Side-chain replacements in a minibinder against a Streptomyces ANTAR domain-containing protein

The target is an ANTAR domain-containing protein from Streptomyces.

Target sequence: MTTSRDLQPVSDDTVEGLREEIAQLRQAIGSHAVVDQAIGFLTAVYRLPPAAGLEVLREVSQHTDIRLLTVADTVITWALGVPTPQAVDA

Starting binder sequence: SDELAEMIEELAKIIKKHPKPAKILIRIHIHVFIFLMKKKGKKFTKKELEFLEKLIKNPEDLKGIKEEAEKYPELGKALLEFILANARSMQ

Backbone model:
Amino acid sequence: MTTSRDLQPVSDDTVEGLREEIAQLRQAIGSHAVVDQAIGFLTAVYRLPPAAGLEVLREVSQHTDIRLLTVADTVITWALGVPTPQAVDA
Amino acid sequence: SDELAEMIEELAKIIKKHPKPAKILIRIHIHVFIFLMKKKGKKFTKKELEFLEKLIKNPEDLKGIKEEAEKYPELGKALLEFILANARSMQ
């Protein structure tokens, strides 16, 4: 016999809170993937250790106050040889 | 030198065509250049680091870049060649 509330409905606030948390985690995972791709490009092109590639991206981000994701996305866009039709945010 | 002026003019065209992406990419390539030169044993002087930092902070100030690169013609040439060799793929 369970003392837990087997039949108690899950509140709408609880479900909405979980949905928000899942969305935030998905955004974080996507952001990491873009940065990892930029590191991979810098590593491959310049034969940098991955830690050096990450440090380059971080240093540019810190010096410019541009988000790390935007710096990484600029690297990936350049690597594909496709000019961005809109200016990348500073 | 005439070669420096030609490289600065080419960089200006790239910046004009892609102003925000070019500024980010120039900064990235300056940092990569510094890393690679240090790996090969280059010991940058305080004045050389100040020159490179000035370019990192404001890569669109091409008059300032030209004036500073004329003070360090071998370093300035090597840096601009590195940047331009990689930036031409944007065109």

All structures and binding outcomes here are computer predictions, not measurements.

1. With the starting binder as the template, or best design so far, what does P21H+N86L do? Prediction: The design ranks worse and is set aside. In the template, binder P21 on helix 2 grazes target T74, while binder N86 on helix 5 hydrogen-bonds to target Y46 and lies against W78. Leucine cannot make that side-chain bond, a plausible cost, but the variant has no reliable pose and neither replacement is isolated.

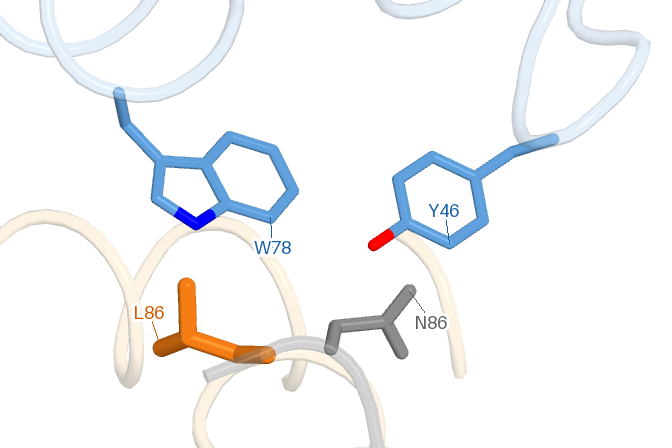
N86L beside target Y46 and W78, with the old side chain gray, the new one orange and target residues blue. Throughout, dashed lines are the polar contacts of just the one model drawn; the text goes by what most predictions agree on, which may be fewer bonds.

2. How does I24A+V32F, both on helix 2, compare with the template? Prediction: It scores far below. Binder I24 normally rests against target I66, V71 and T74, and binder V32 against target Y46, L48 and V56. Alanine may leave a gap at one patch while phenylalanine crowds the other, although the new complex is too uncertain to confirm either idea.

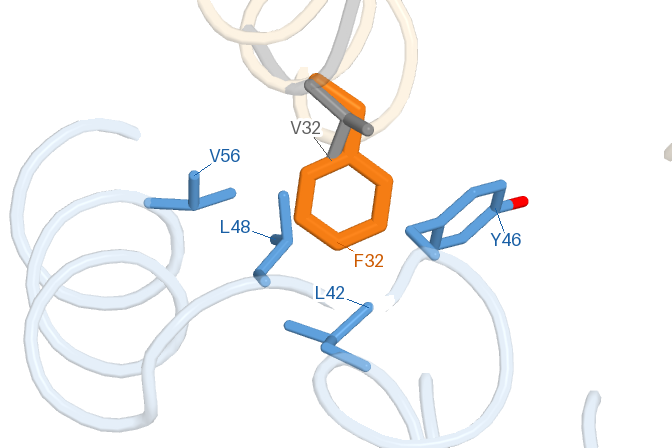
V32F laid onto the earlier pose, among target L42, Y46, L48 and V56.

3. What follows from L25Y+V32Q on the same helix? Prediction: The pair is expected to hurt binding greatly. In the template, binder L25 meets target T74, V75 and W78. Tyrosine may be too bulky there, and glutamine would bring a polar amide into the largely nonpolar surroundings of binder V32. Both are inferences, since this design cannot be placed on the target with confidence.

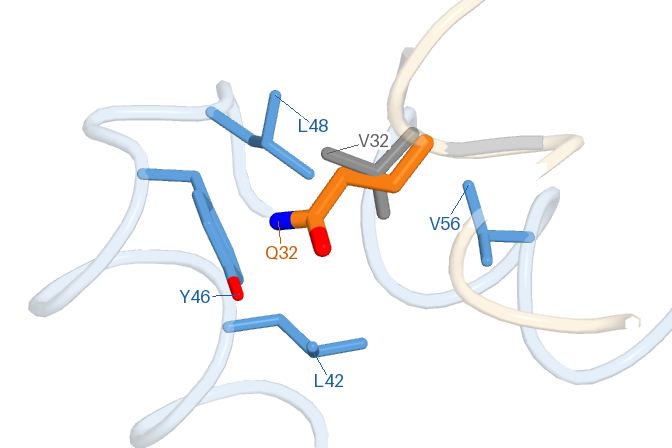
V32Q laid onto the earlier pose, with target L42, Y46, L48 and V56.

4. What is the effect of H31L+F35Y, also on helix 2? Prediction: It is predicted to improve binding greatly, and this design becomes the template. Binder L31 keeps histidine's contacts with target V56 and E59 but gives up V60 and the hydrogen bond to E59. Binder Y35 covers target L48, P49 and A52 as phenylalanine did, and binder I28 trades target V71 for V56. Leucine may suit the nonpolar surface of target V56 better, though this pair alone cannot divide the credit.

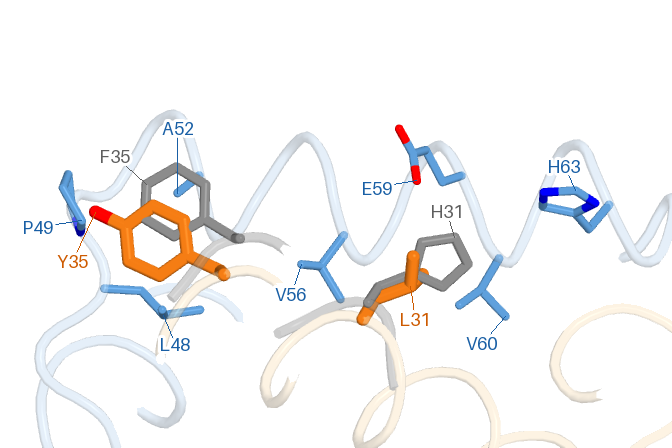
H31L+F35Y with target L48, P49, A52, V56, E59 and V60.

5. Where does L31E+L36F rank? Prediction: It ranks far worse than the template. Binder E31 still touches target V56 and E59 and adds a hydrogen bond to H63, but it puts a negative charge close to that of E59. Binder F36 reaches target Y46 as well as L48, while binder I28 loses target V56. Charge repulsion is a likely cost, and the bulkier ring may contribute.

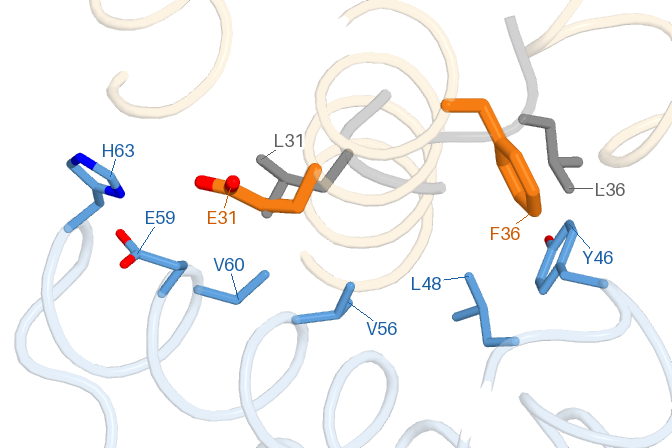
L31E+L36F with target Y46, L48, V56, E59 and H63.

6. What happens with N86T+S89E on helix 5? Prediction: The pair is predicted to impair binding. Binder T86 preserves the hydrogen bond to target Y46 but loses the packing against Y46 and W78 and the backbone hydrogen bond to W78. Binder S89 had bonded to target W78 and touched V82, whereas E89 finds no lasting partner. The looser hold on target W78 may explain the decline.

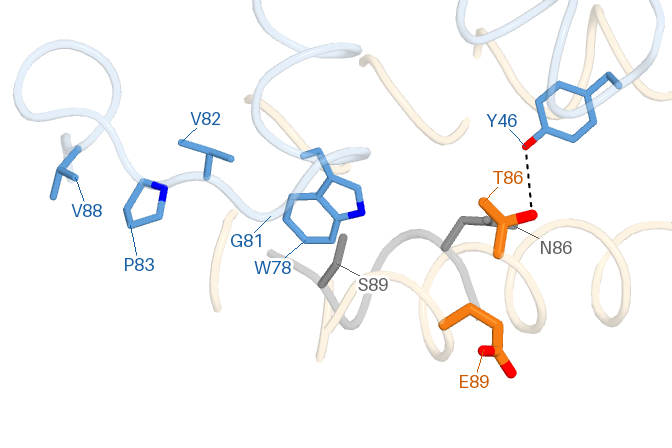
N86T+S89E near target Y46, W78 and V82.

7. What does S89K do alone? Prediction: It is predicted to be neutral, and the template keeps serine. Lysine gives up both the hydrogen bond to target W78 and the contact with V82, so these appear dispensable. That points toward N86T as the cost in the previous design, although glutamate need not behave like lysine.

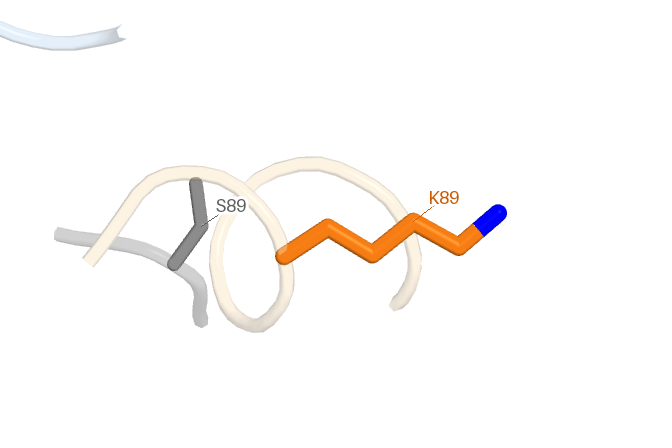
S89K with the old binder laid onto the new pose and no target residue close enough to draw.

8. How does F82L on helix 5 fare? Prediction: It scores far below the template. Binder F82 lies against target Y46, while leucine makes no persistent contact with the target. Because this replacement stands alone, it suggests that being hydrophobic is not enough here, and that the reach or flat face of the ring matters.

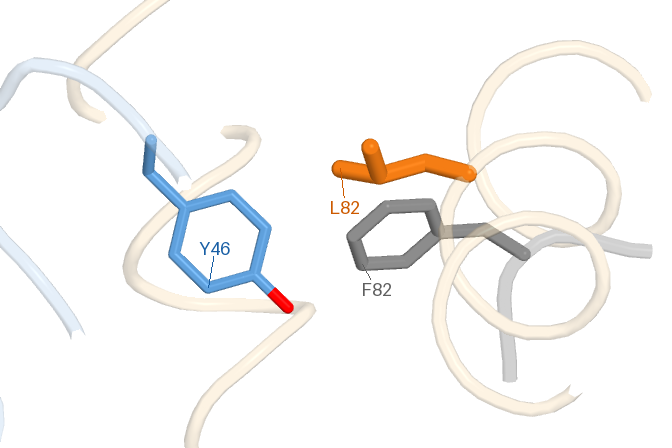
F82L beside target Y46.

9. What does Y35W change? Prediction: The design ranks about level with the template, so tyrosine stays. Tryptophan covers the same target residues, L48, P49 and A52, and binder I24 picks up target V71. Phenylalanine, tyrosine and tryptophan all make the same contacts here, suggesting a patch that accepts aromatic rings of different sizes.

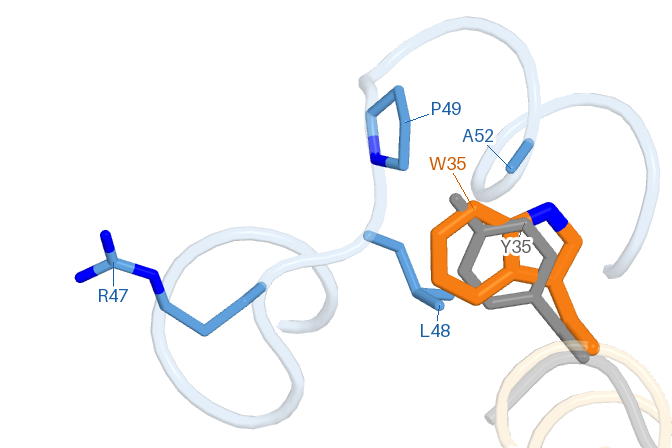
Y35W with target R47, L48, P49 and A52.

10. What is expected of Y35D+S89Y? Prediction: It is expected to be strongly deleterious. No dependable pose emerges, so only the old contacts offer clues. Aspartate would exchange the ring over target L48, P49 and A52 for a short, charged group poorly suited to that nonpolar patch. Binder S89 tolerates lysine, but a tyrosine near target W78 could carry its own cost.

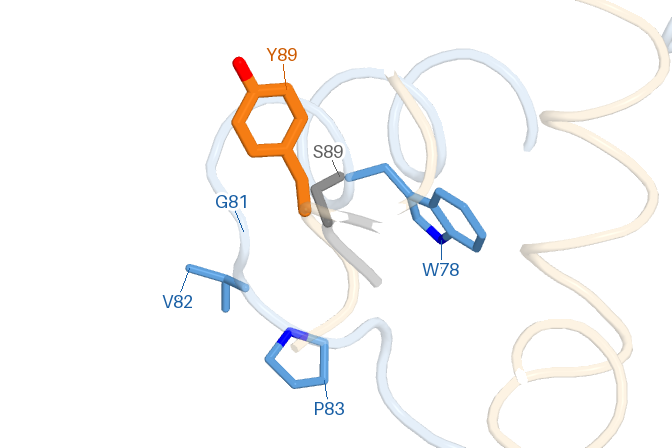
S89Y near target W78, G81, V82 and P83.

11. How does I28V, in the middle of helix 2, compare? Prediction: It scores above the template and takes its place. Binder I28 touched target V56 and V60, while V28 touches target V56 and V75, and binder I24 gains target V71. Valine is still branched and nonpolar but one carbon smaller, which may let the helix settle more comfortably against these valines.

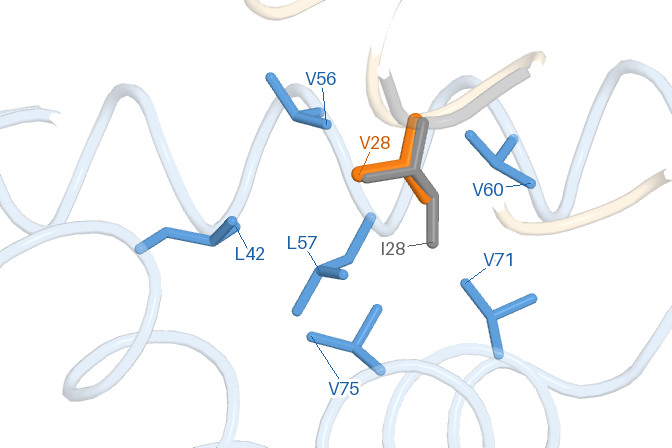
I28V among target V56, V60, V71 and V75.

12. What comes of V32A+M90L? Prediction: The pair is predicted to impair binding severely. In the template, binder V32 meets target Y46, L48 and V56, and binder M90 on helix 5 leans on target W78; the variant's placement is unresolved. Designs with larger, more polar and smaller residues at binder position 32 all fall sharply, hinting at a close fit for valine, but each carries a second replacement.

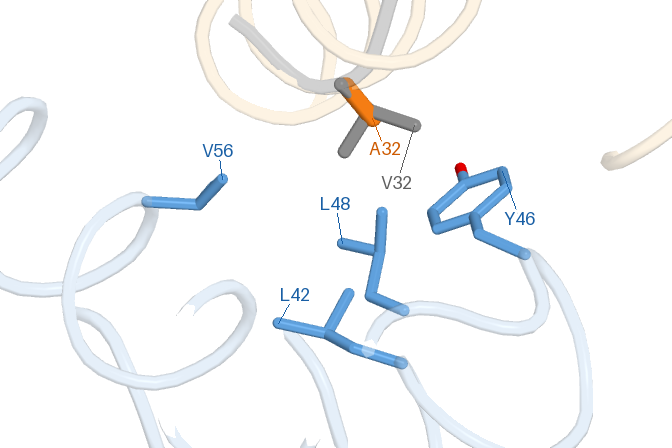
V32A with target L42, Y46, L48 and V56.

13. Where does L36Y+E53M stand? Prediction: It ranks far worse. Binder L36 only brushes target Y46 and L48, whereas tyrosine presses against Y46 and hydrogen-bonds to its backbone. Binder position 53 on helix 3 skims target H63 with either side chain, and binder V28 loses target V56. The larger residue at 36 may displace helix 2, so an added hydrogen bond need not mean a better design.

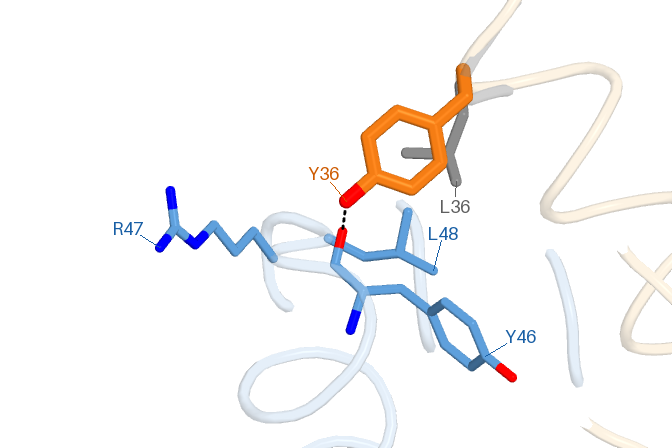
L36Y beside target Y46, R47 and L48.

14. What does L55A on helix 3 do? Prediction: It is expected to leave binding about the same and is not carried forward. Neither leucine nor alanine keeps up a contact with the target, consistent with a position outside the interface.

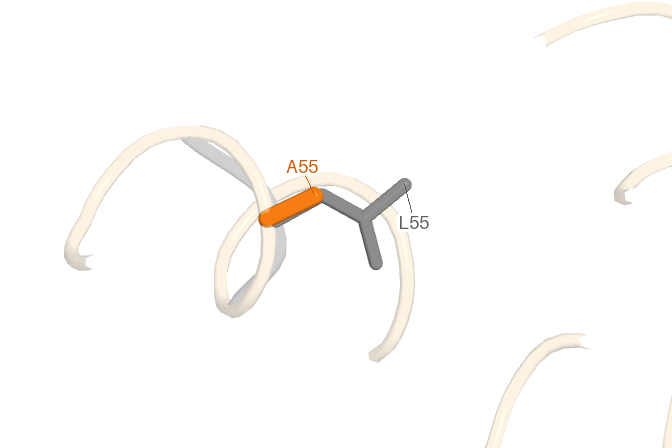
L55A, with no target residue near enough to be drawn.

15. How does P21Q+L31H fare? Prediction: It scores below the template. Binder Q21 makes fuller contact with target T74 than proline does. Binder H31 touches target V56 and E59 like leucine, without the hydrogen bond it made in the starting binder, and binder V28 loses target V56. This fits a preference for leucine at 31, though the glutamine's share is unknown.

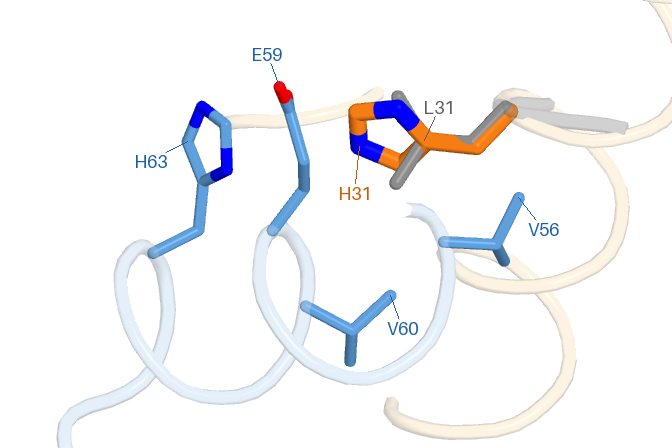
L31H with target V56, E59, V60 and H63.

16. What is the result of V28P+S89L? Prediction: The pair is expected to hurt binding badly. The template's V28 contacts target V56 and V75, and its S89 bonds to target W78, but the variant yields no trustworthy pose. Proline lacks a backbone amide hydrogen and may distort helix 2 at the center of the interface, making it the likelier cause.

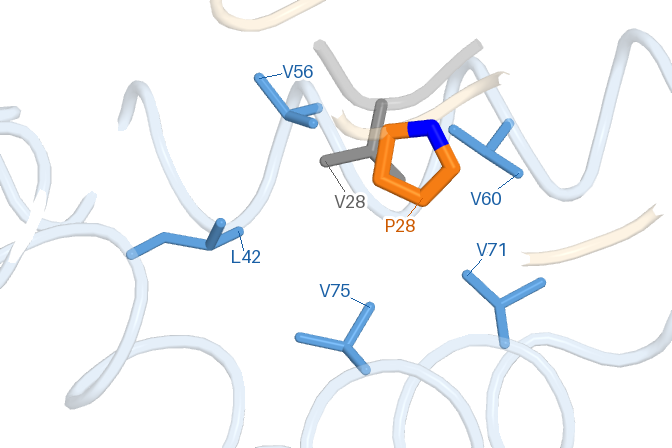
V28P among target V56, V60, V71 and V75.

17. What follows from P21E+A87L? Prediction: The pair is predicted to be beneficial, and the design becomes the template. Binder E21 rests against target T74, which proline only grazed, and binder L87 on helix 5 reaches target W78, where alanine had no stable contact. Leucine against an indole ring is a plausible hydrophobic gain. Glutamine at 21 also reached target T74 in a design that ranked worse, but neither replacement here is tested alone.

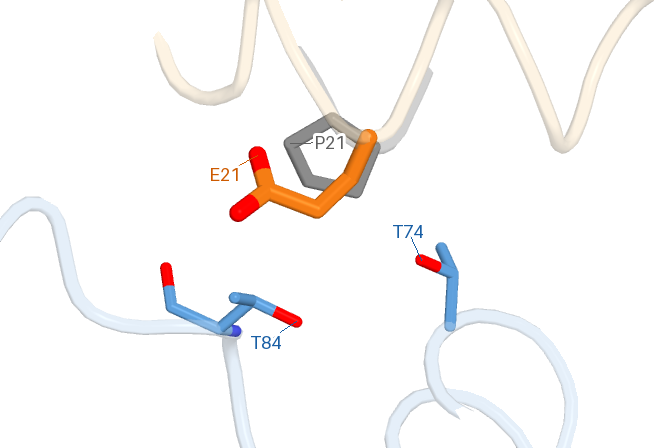
P21E near target T74 and T84.

18. How does L31A+L36F compare? Prediction: It scores far below the template. Binder A31 keeps target V56 but loses E59, and binder F36 turns a faint contact with target L48 into a firm one. Elsewhere, binder H29 gains packing against target Y46, while binder N86 loses its backbone hydrogen bond to target W78. Alanine may be too short, phenylalanine too large, or both.

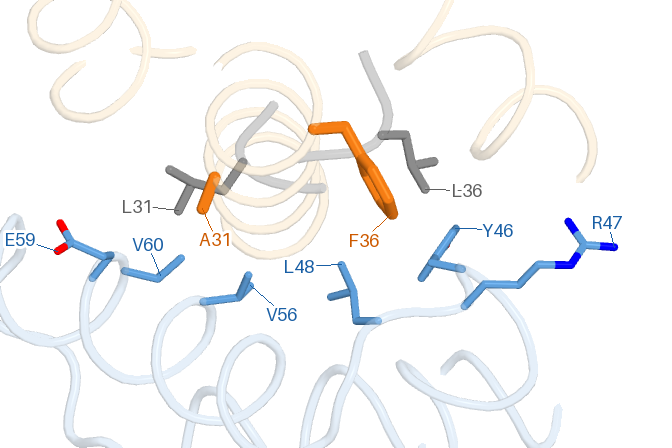
L31A+L36F with target Y46, L48, V56 and E59.

19. What is the effect of P19L+R27H on helix 2? Prediction: The design ranks worse, so the template stands. Binder position 19 has no lasting target contact in either form. Binder R27 lies along target V60 and T64, whereas histidine meets V60 and H63. Binder V28 gains target V60, but binder I56 loses target H63. Histidine may be a poor substitute for arginine's long chain, though removing the proline could also matter.

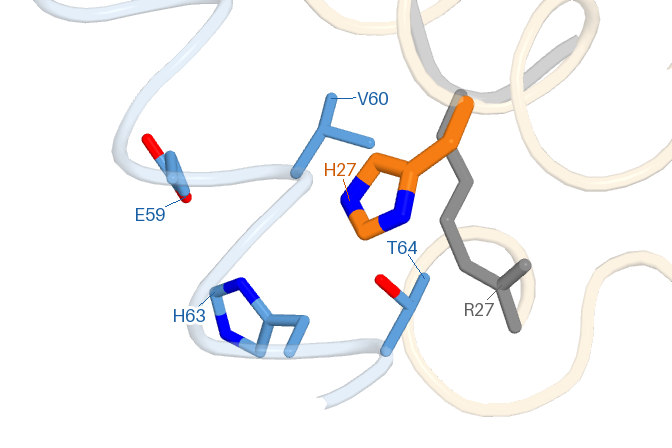
R27H with target E59, V60, H63 and T64.

The best design overall is design 17, which carries P21E+I28V+H31L+F35Y+A87L. It ranks far better than the starting binder, and its interface is predicted with confidence.

Final binder sequence: SDELAEMIEELAKIIKKHPKEAKILIRVHILVFIYLMKKKGKKFTKKELEFLEKLIKNPEDLKGIKEEAEKYPELGKALLEFILANLRSMQ

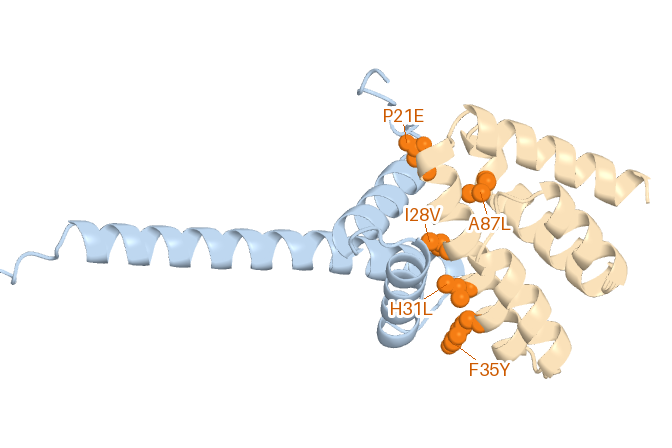
The whole final complex, with the target pale blue, the binder pale orange and side chains that differ from the start as orange spheres.

The predictions favor a binder whose helix 2 lays closely sized nonpolar side chains along the target's hydrophobic surface. Binder I24 and L25 cover the region around target V71, T74 and V75, while binder V28, L31 and V32 gather around target V56. Valine is preferred to isoleucine at binder position 28, and paired replacements suggest leucine at 31 and valine at 32. Binder position 35 suits an aromatic ring over target L48, P49 and A52, with tyrosine and tryptophan about equal. Binder E21, R27 and I56 add contacts with target T74, T64 and H63, respectively.

The other favored feature is a hold on target Y46 and W78. Binder F82 supplies a ring against the tyrosine, binder H29 and N86 hydrogen-bond to it, and binder L87 and M90 offer nonpolar chains to the tryptophan. Binder positions 55 and 89 each tolerate the one replacement tested there alone.

The predictions clearly disfavor leucine at binder position 82. Less certainly, because the evidence comes from pairs, they argue against acidic residues at binder positions 31 and 35, proline at 28, histidine at 27, aromatic bulk at 25, 32 or 36, alanine at 24, 31 or 32, and the loss of asparagine at 86.